Interviewer: The target is a RadC-like JAB domain-containing protein from Rathayibacter: MTTERHHPLDPPESDTMTTLDHAAPAPHLDTPLLNAPLLNDRELRERVSSLIGPAYRRALWPIFLDRDGVQLPILYPVDGLPVHPDEEKTERIVAILAKAVAHQDVGSIAFALERPGRAFLGATDRVLARHLAAACHRRAIPLRALLLVHDEGVRVVAATEYAAATT

The starting nanobody, numbered sequentially along its chain, is: QVKLQESGGGLVQPGESLTLSCAVSVRTGRPLIMGWYRQAPGKQREMVASIVSGVITSYLDSVKGRFTVSRDNTKNTVKLQMNSLKPEDTAIYYCNAERLDFGGYYDYWGQGTQVTVSS

Structure prediction before any mutation:
């Protein structure tokens, strides 16, 4: 009988990804501190700055907000922010994130794009931002905001900065 | 990589309790989701409990109120507390971890531990 099809010590892992793992402890998400709604871009930027800080790696951070604007206590970096974004990969990432919180009362999602560099969106940043916005739209998930986490801090990104320019 | 090592299975009487533990070894990138699945003879494997980012839990309806998934204070162990056990809870219980990055989606499984609830 072949009932054991698993190799718990042999993960099915791609070796194309490289991360620098700086083992600083993740911030604690105390429920009372998170009970305050994030009602505007300033509060959202300040929360992201407090939790993530200035950039030191390449990661995408989903921020899930309930219908009142209160952050769910999830702090999970999706590592390996690409230099060549792929729309199908981005769609799968958003789908997996949505599935992970399917039983929660999520009202909207924000994304923090963390990468070293200046406060300017480069071409790669804009393509990824467009792919994320499109994925949210296709899934009927309100996109609350995009934020850039860069060398010197955090800023909110306006949709006009990444929208396709011409018709 | 993620490595999973399960413990805590055994034989118990109906109404008794059992705690399963899953030791989690992480070298890079931590899991997004951890959980417990079970498979009874002749049945499909089913999700019993999950924990997202170590804090947000979900349960199979038939175990709600009886089972509790939690992360240990060390964050190296995920536990399943099983109270008020019934014969229908008899199964092999598997620890599962799911990790997500831009390289892909990764799914890791323990070897399983037998839980038997006799009548």
């Amino acid at each position: 009988m072949t009932t054991e099809r698993h190799h718990p010590l042999d993960p099915p892992e791609s070796d194309t990804m490289t991360t620098l793992d700086h083992a600083a402890p993740a911030p604690h998400l105390d429920t009372p501190l998170l009970n305050a709604p994030l009602l505007n871009d300033r509060e959202l930027r300040e929360r992201v700055s407090s939790l993530i800080g200035p950039a030191y790696r390449r990661a995408l951070w989903p921020i899930f907000l309930d219908r009142d604007g209160v952050q769910l206590p999830i702090l999970y970096p999706v590592d390996g922010l690409p230099v060549h974004p792929d729309e199908e990969k981005t769609e799968r990432i958003v789908a997996i994130l949505a599935k992970a919180v399917a039983h929660q009362d999520v009202g909207s999602i924000a994304f923090a794009l963390e990468r070293p560099g200046r406060a300017f969106l480069g071409a790669t940043d804009r393509v990824l931002a467009r792919h994320l916005a499109a994925a949210c739209h296709r899934r009927a998930i309100p996109l609350r905001a995009l934020l850039l986490v860069h060398d010197e801090g955090v800023r909110v990104v306006a949709a006009t900065e990444y929208a396709a320019a011409t018709t | 990589q993620v490595k999973l090592q399960e413990s805590g299975g055994g034989l118990v009487q109906p109404g008794e309790s059992l705690t399963l533990s899953c030791a989690v070894s992480v070298r890079t990138g931590r899991p997004l989701i951890m959980g417990w699945y079970r498979q009874a003879p002749g049945k499909q494997r089913e999700m019993v409990a999950s924990i997202v980012s170590g804090v947000i839990t979900s349960y199979l309806d038939s175990v709600k109120g009886r089972f509790t998934v939690s992360r240990d204070n060390t964050k190296n162990t995920v536990k399943l507390q099983m109270n008020s056990l019934k014969p229908e809870d008899t199964a092999i219980y598997y620890c599962n971890a799911e990790r997500l990055d831009f390289g892909g989606y990764y799914d890791y499984w323990g070897q399983g531990t037998q839980v038997t609830v006799s009548s």

All structures and binding changes here are computed predictions, not measurements.

What does V52A+L100I+F102L do to the binder?

Designer: Predicted affinity is much lower, so the starting design remains the running best. Binder L100 sits against target V78, I93, I96 and L97, while F102 fills a pocket including target L60, L81 and P82. Binder V52 only grazes the surface. Reshaping two hydrophobic anchors may spoil their fit, but the variant cannot be placed reliably.

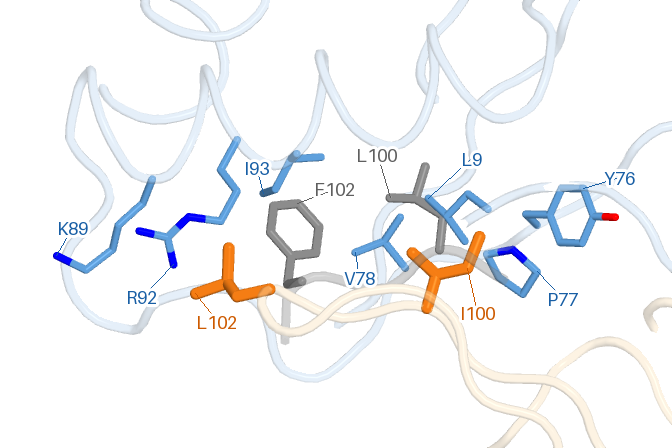
F102L and L100I near target Y76, V78 and I93, with old side chains gray, new ones orange and target residues blue. The close-ups each come from a single predicted structure, whose polar contacts are dashed; some don't hold up in repeat predictions, and the text doesn't count them.

Interviewer: What about G29S+R30D+E98Q?

Designer: The modelled interaction gets stronger, and this becomes the running best. In CDR1, S29 lightly brushes target Y76 and D79, and D30 lacks the backbone hydrogen bond that R30 makes to Y76. Binder position 98 has no lasting contact either way. These contacts don't explain the gain.

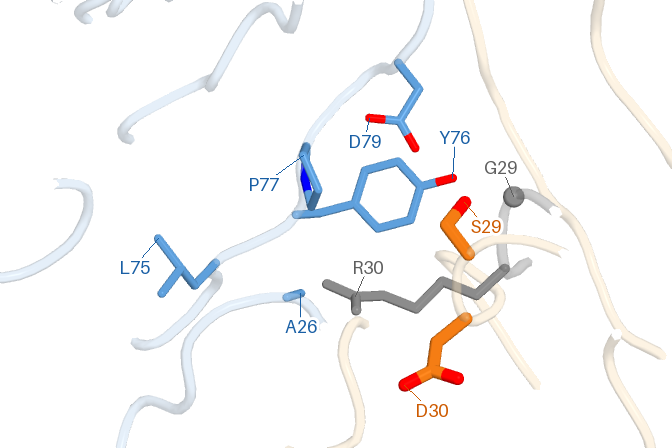
R30D and G29S beside target Y76, P77 and D79.

Interviewer: How does D30N+G104A compare with that?

Designer: It is computed to be unfavorable and is dropped. Binder position 30 still just skims target Y76. G104 lies loosely by target H6, H7 and L9, whereas A104 meets P11 and the binder moves. Either the lost charge or the loss of glycine's flexibility could matter.

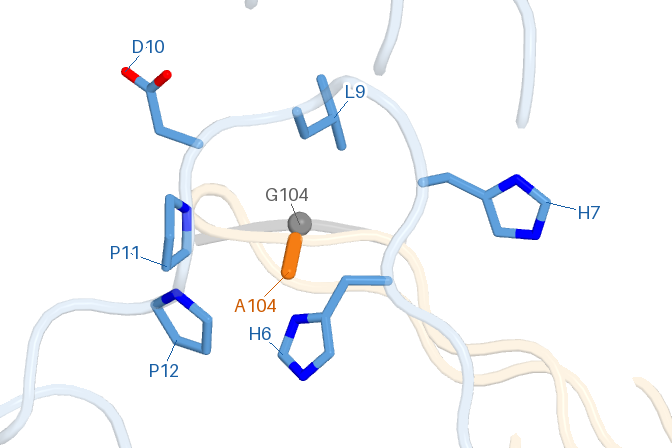
G104A with target H6, H7, L9 and P11.

Interviewer: And V52P+D107E+Y108Q?

Designer: That is expected to reduce affinity greatly. The nanobody docks differently: position 52 leaves target I74 for P27, E107 contacts target A23 and A24, and Q108 finds no stable partner. Proline removes a backbone NH and may distort CDR2, though its effect isn't isolated.

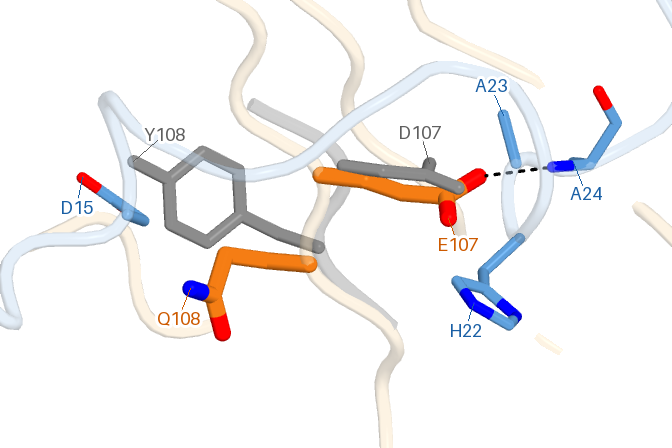
D107E and Y108Q near target H22, A23 and A24, with the old binder overlaid on the new pose.

Interviewer: What happens with L32V+G103K+Y108T?

Designer: The modelled interaction gets much weaker. Binder L32 rests against target Y76, a contact the shorter valine gives up. K103 keeps the backbone hydrogen bond to target H6, and T108 meets target E4. The binder repositions, gaining CDR1 contacts but losing CDR2 packing against target P73 and I74, apparently a poor exchange.

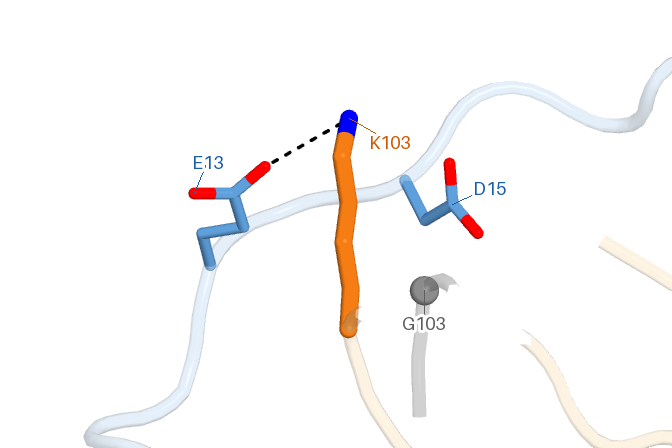
G103K with target E13 and D15.

Interviewer: How does S29F+G104R+Y108D fare?

Designer: Predicted affinity is lower, so the running best stands. The old residues touch the target lightly, and none of the replacements engages it consistently. As the binder moves, it gains packing against target L72 and A100, but its Y106 and Q111 release target H6 and M1. That looser hold on the N-terminus may be the cost.

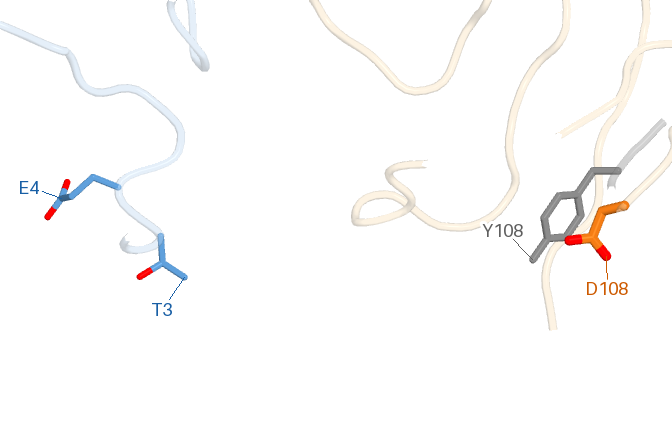
Y108D beside target T3 and E4.

Interviewer: What comes of V55G+I56L+F102W?

Designer: This is expected to enhance affinity, and all three are carried forward. Binder W102 keeps phenylalanine's pocket contacts, also reaches target T90 and L128, and adds a hydrogen bond to the backbone of target V78. That suits an indole, which is larger and carries an NH donor.

In CDR2, G55 and L56 form backbone hydrogen bonds with target P73, as S53 does with target L75, and position 56 trades target I74 for V101. Both pocket filling and backbone pairing plausibly help.

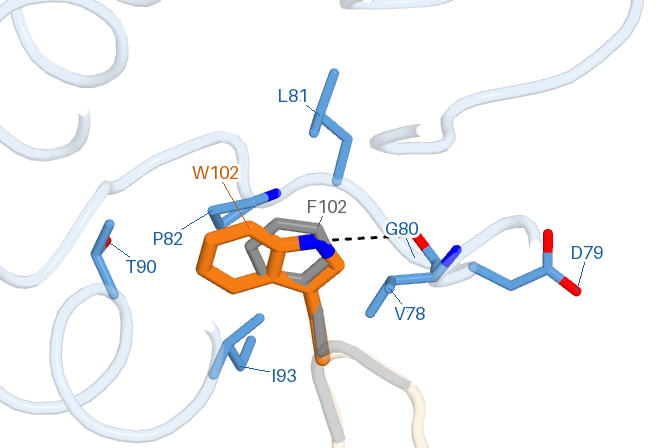
F102W among target V78, L81, P82, T90 and I93.

Interviewer: What is the effect of G54D+G103P+Y108P?

Designer: It is computed to be highly unfavorable, with no dependable placement of the binder. In the running best, G54 lies near target P73 to L75, G103 near target H6, and Y108 against target E4. Replacing glycines and introducing prolines restricts the backbone, perhaps excluding the loop shapes this site needs.

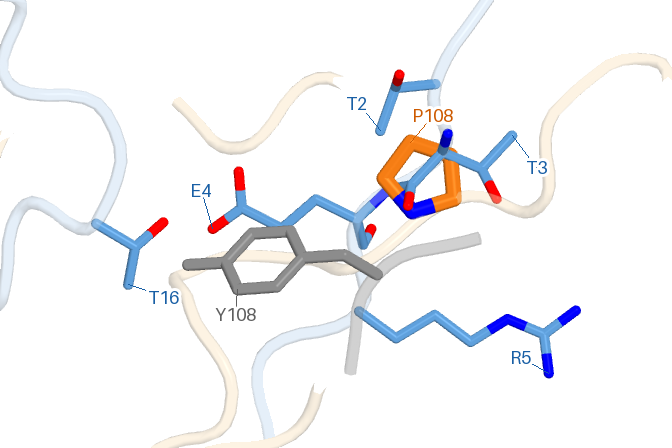
Y108P near target T3, E4 and R5, with the variant overlaid on the earlier design's pose.

Interviewer: And P31L+S58N?

Designer: Predicted affinity is higher, making this the running best. Binder N58 settles against target H103, which the shorter serine only brushes. Position 31 stays at the fringe of target Y76. The added contact could explain the gain, but so could freeing CDR1 from proline.

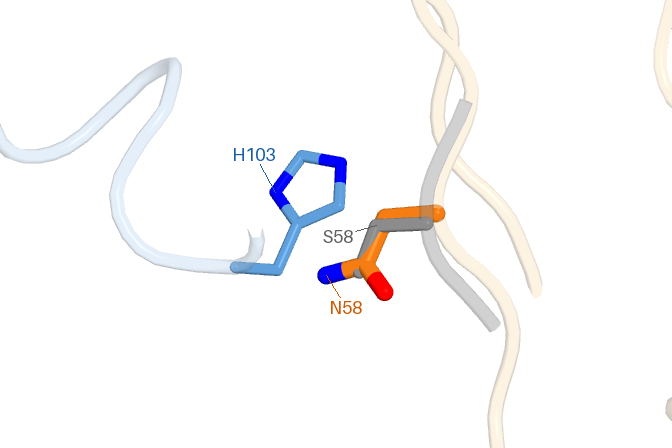
S58N beside target H103.

Interviewer: Where does N58D+Y108F land?

Designer: Predicted affinity is essentially unchanged, and the variant isn't kept. Binder D58, similar in shape to asparagine, still lies against target H103. F108, lacking the hydroxyl, no longer holds target E4, and in the adjusted pose binder D107 loses its backbone bond with target R5. The contacts don't show why this costs so little.

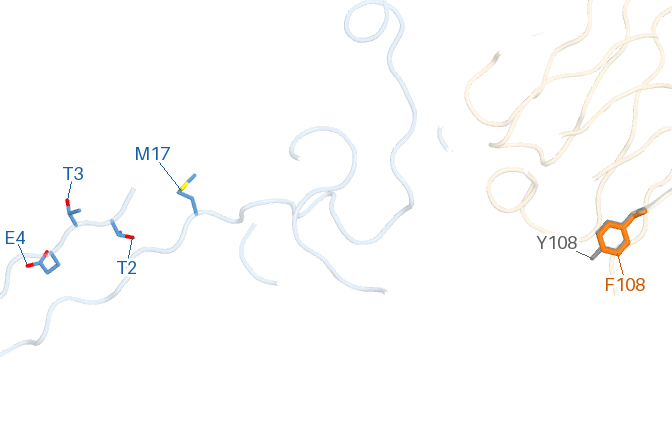
Y108F near target T2, T3 and E4.

Interviewer: What does S53R+L56F give?

Designer: A much weaker modelled interaction. Binder R53 retains one hydrogen bond to target L75 but loses the backbone pairing. F56 likewise loses its pairing with target P73 and exchanges target H103 for I74, while binder T57 loses its bond to H103. The bulkier side chains probably push CDR2 out of alignment.

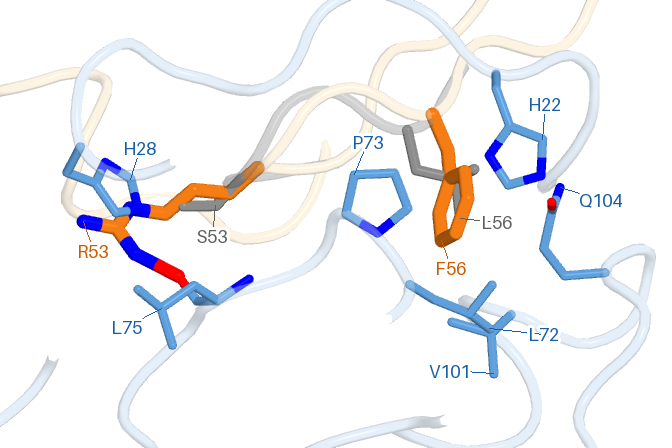
L56F and S53R with target P73, L75, V101 and Q104.

Interviewer: How about N58S+Y105A?

Designer: The pair is expected to reduce affinity and is set aside. Binder S58 still contacts target H103. Y105 lies against target H7 and I96 and pairs with the H7 backbone, whereas alanine merely grazes I96. Binder L100 also loses its packing against target V78, suggesting that the tyrosine ring helps seat CDR3.

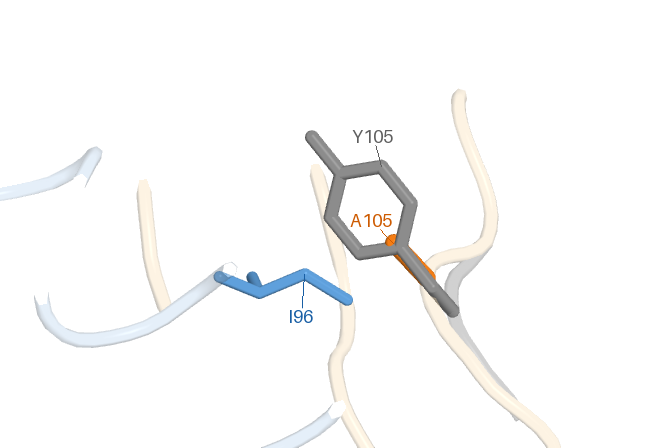
Y105A near target I96, with the old binder overlaid on the new pose.

Interviewer: What follows from L31F+L100T+Y106H?

Designer: Predicted affinity is far lower. Binder T100 keeps the backbone bond to target Y76, but of leucine's hydrophobic partners only I96 remains. A small polar side chain seems ill-suited to that patch. H106 also loses tyrosine's hydrogen bond and packing with target H6, so the blame may be shared. Binder position 31 stays peripheral.

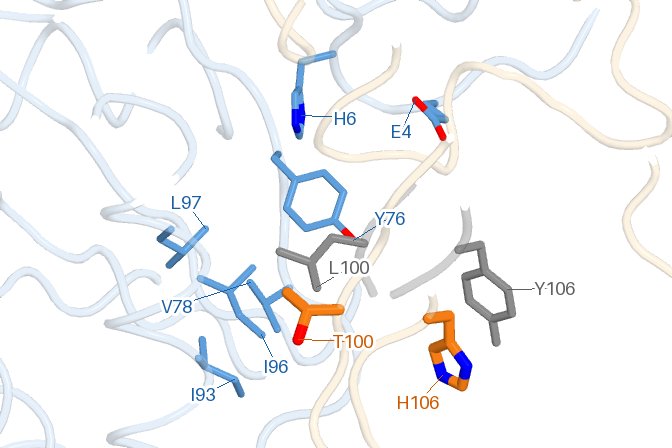
L100T and Y106H with target H6, V78, I93, I96 and L97.

Interviewer: And L56Q+N58Y+L100Q?

Designer: The modelled interaction gets far weaker, and no trustworthy arrangement emerges. In the running best, L56 touches target P73 and V101, N58 meets target H103, and L100 covers the hydrophobic patch. Burying polar amides in place of both leucines is probably costly, though the larger Y58 could contribute.

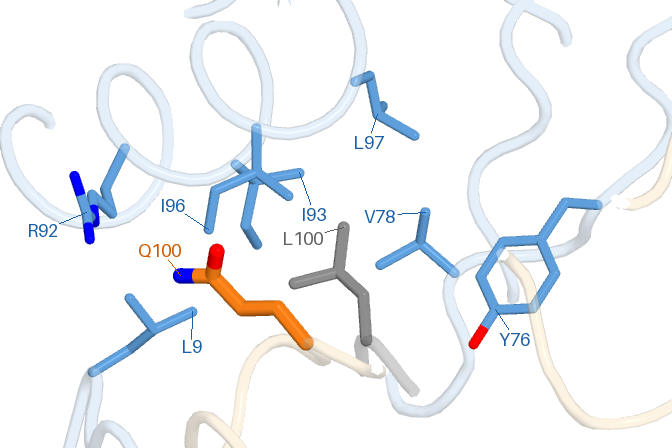
L100Q near target V78, I93, I96 and L97, with the variant overlaid on the earlier design's pose.

Interviewer: What does L100M+G104W+Y105H do?

Designer: It is computed to be strongly unfavorable. Binder M100 preserves leucine's contacts, which points toward the other substitutions. W104 has no persistent partner where glycine skirts target H6 to L9, and H105 keeps target I96 but loses H7. CDR2 rearranges too, with L56 leaving target V101 and H103.

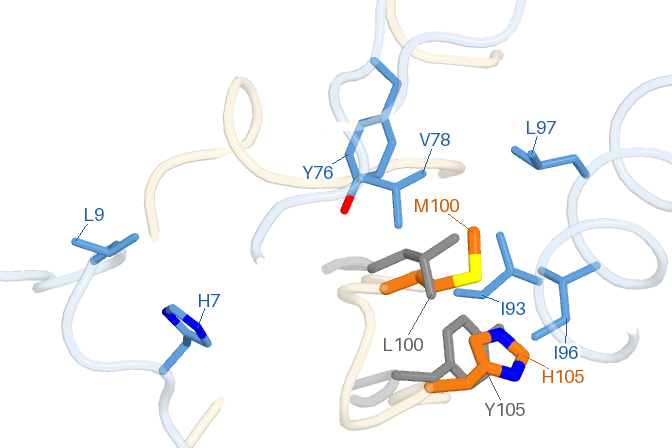
L100M and Y105H with target H7, V78, I93 and I96.

Interviewer: Which design is best overall?

Designer: The one carrying G29S+R30D+P31L+V55G+I56L+S58N+E98Q+F102W. Its predicted affinity is much higher than the starting design's, and its interface is modelled with confidence: QVKLQESGGGLVQPGESLTLSCAVSVRTSDLLIMGWYRQAPGKQREMVASIVSGGLTNYLDSVKGRFTVSRDNTKNTVKLQMNSLKPEDTAIYYCNAQRLDWGGYYDYWGQGTQVTVSS

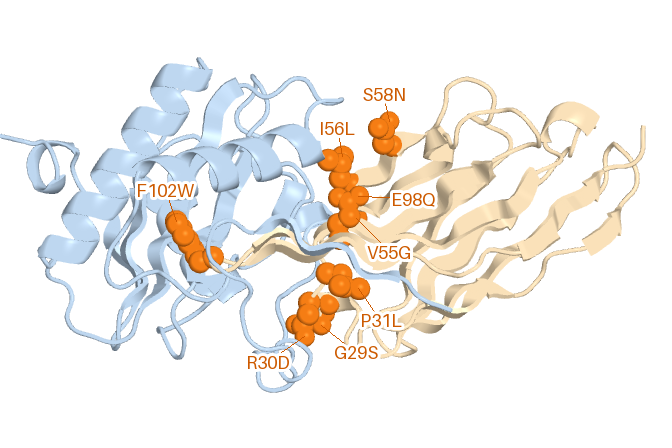
The whole final complex, with the target pale blue, the binder pale orange and side chains that differ from the start as orange spheres.

Interviewer: What does this target want from a binder?

Designer: The predictions favor two hydrophobic anchors in CDR3: leucine at 100 against target V78, I93, I96 and L97, and a large aromatic at 102, preferably tryptophan, in the adjoining pocket. They also favor tyrosines at 105 and 106 against target H7 and H6, with binder Y105, D107 and W109 pairing backbone to backbone along the target's N-terminal strand.

In CDR2, they favor small residues at 53 to 55 and leucine at 56, allowing backbone pairing with target P73 and L75, plus asparagine or perhaps aspartate at 58 beside target H103. In CDR1, L32 covers target Y76.

Since the substitutions come in groups, individual preferences are inferences. The predictions argue against smaller or polar anchors, bulky residues at binder 53 and 56, prolines in CDR2 or CDR3, and replacing the glycines at 103 and 104.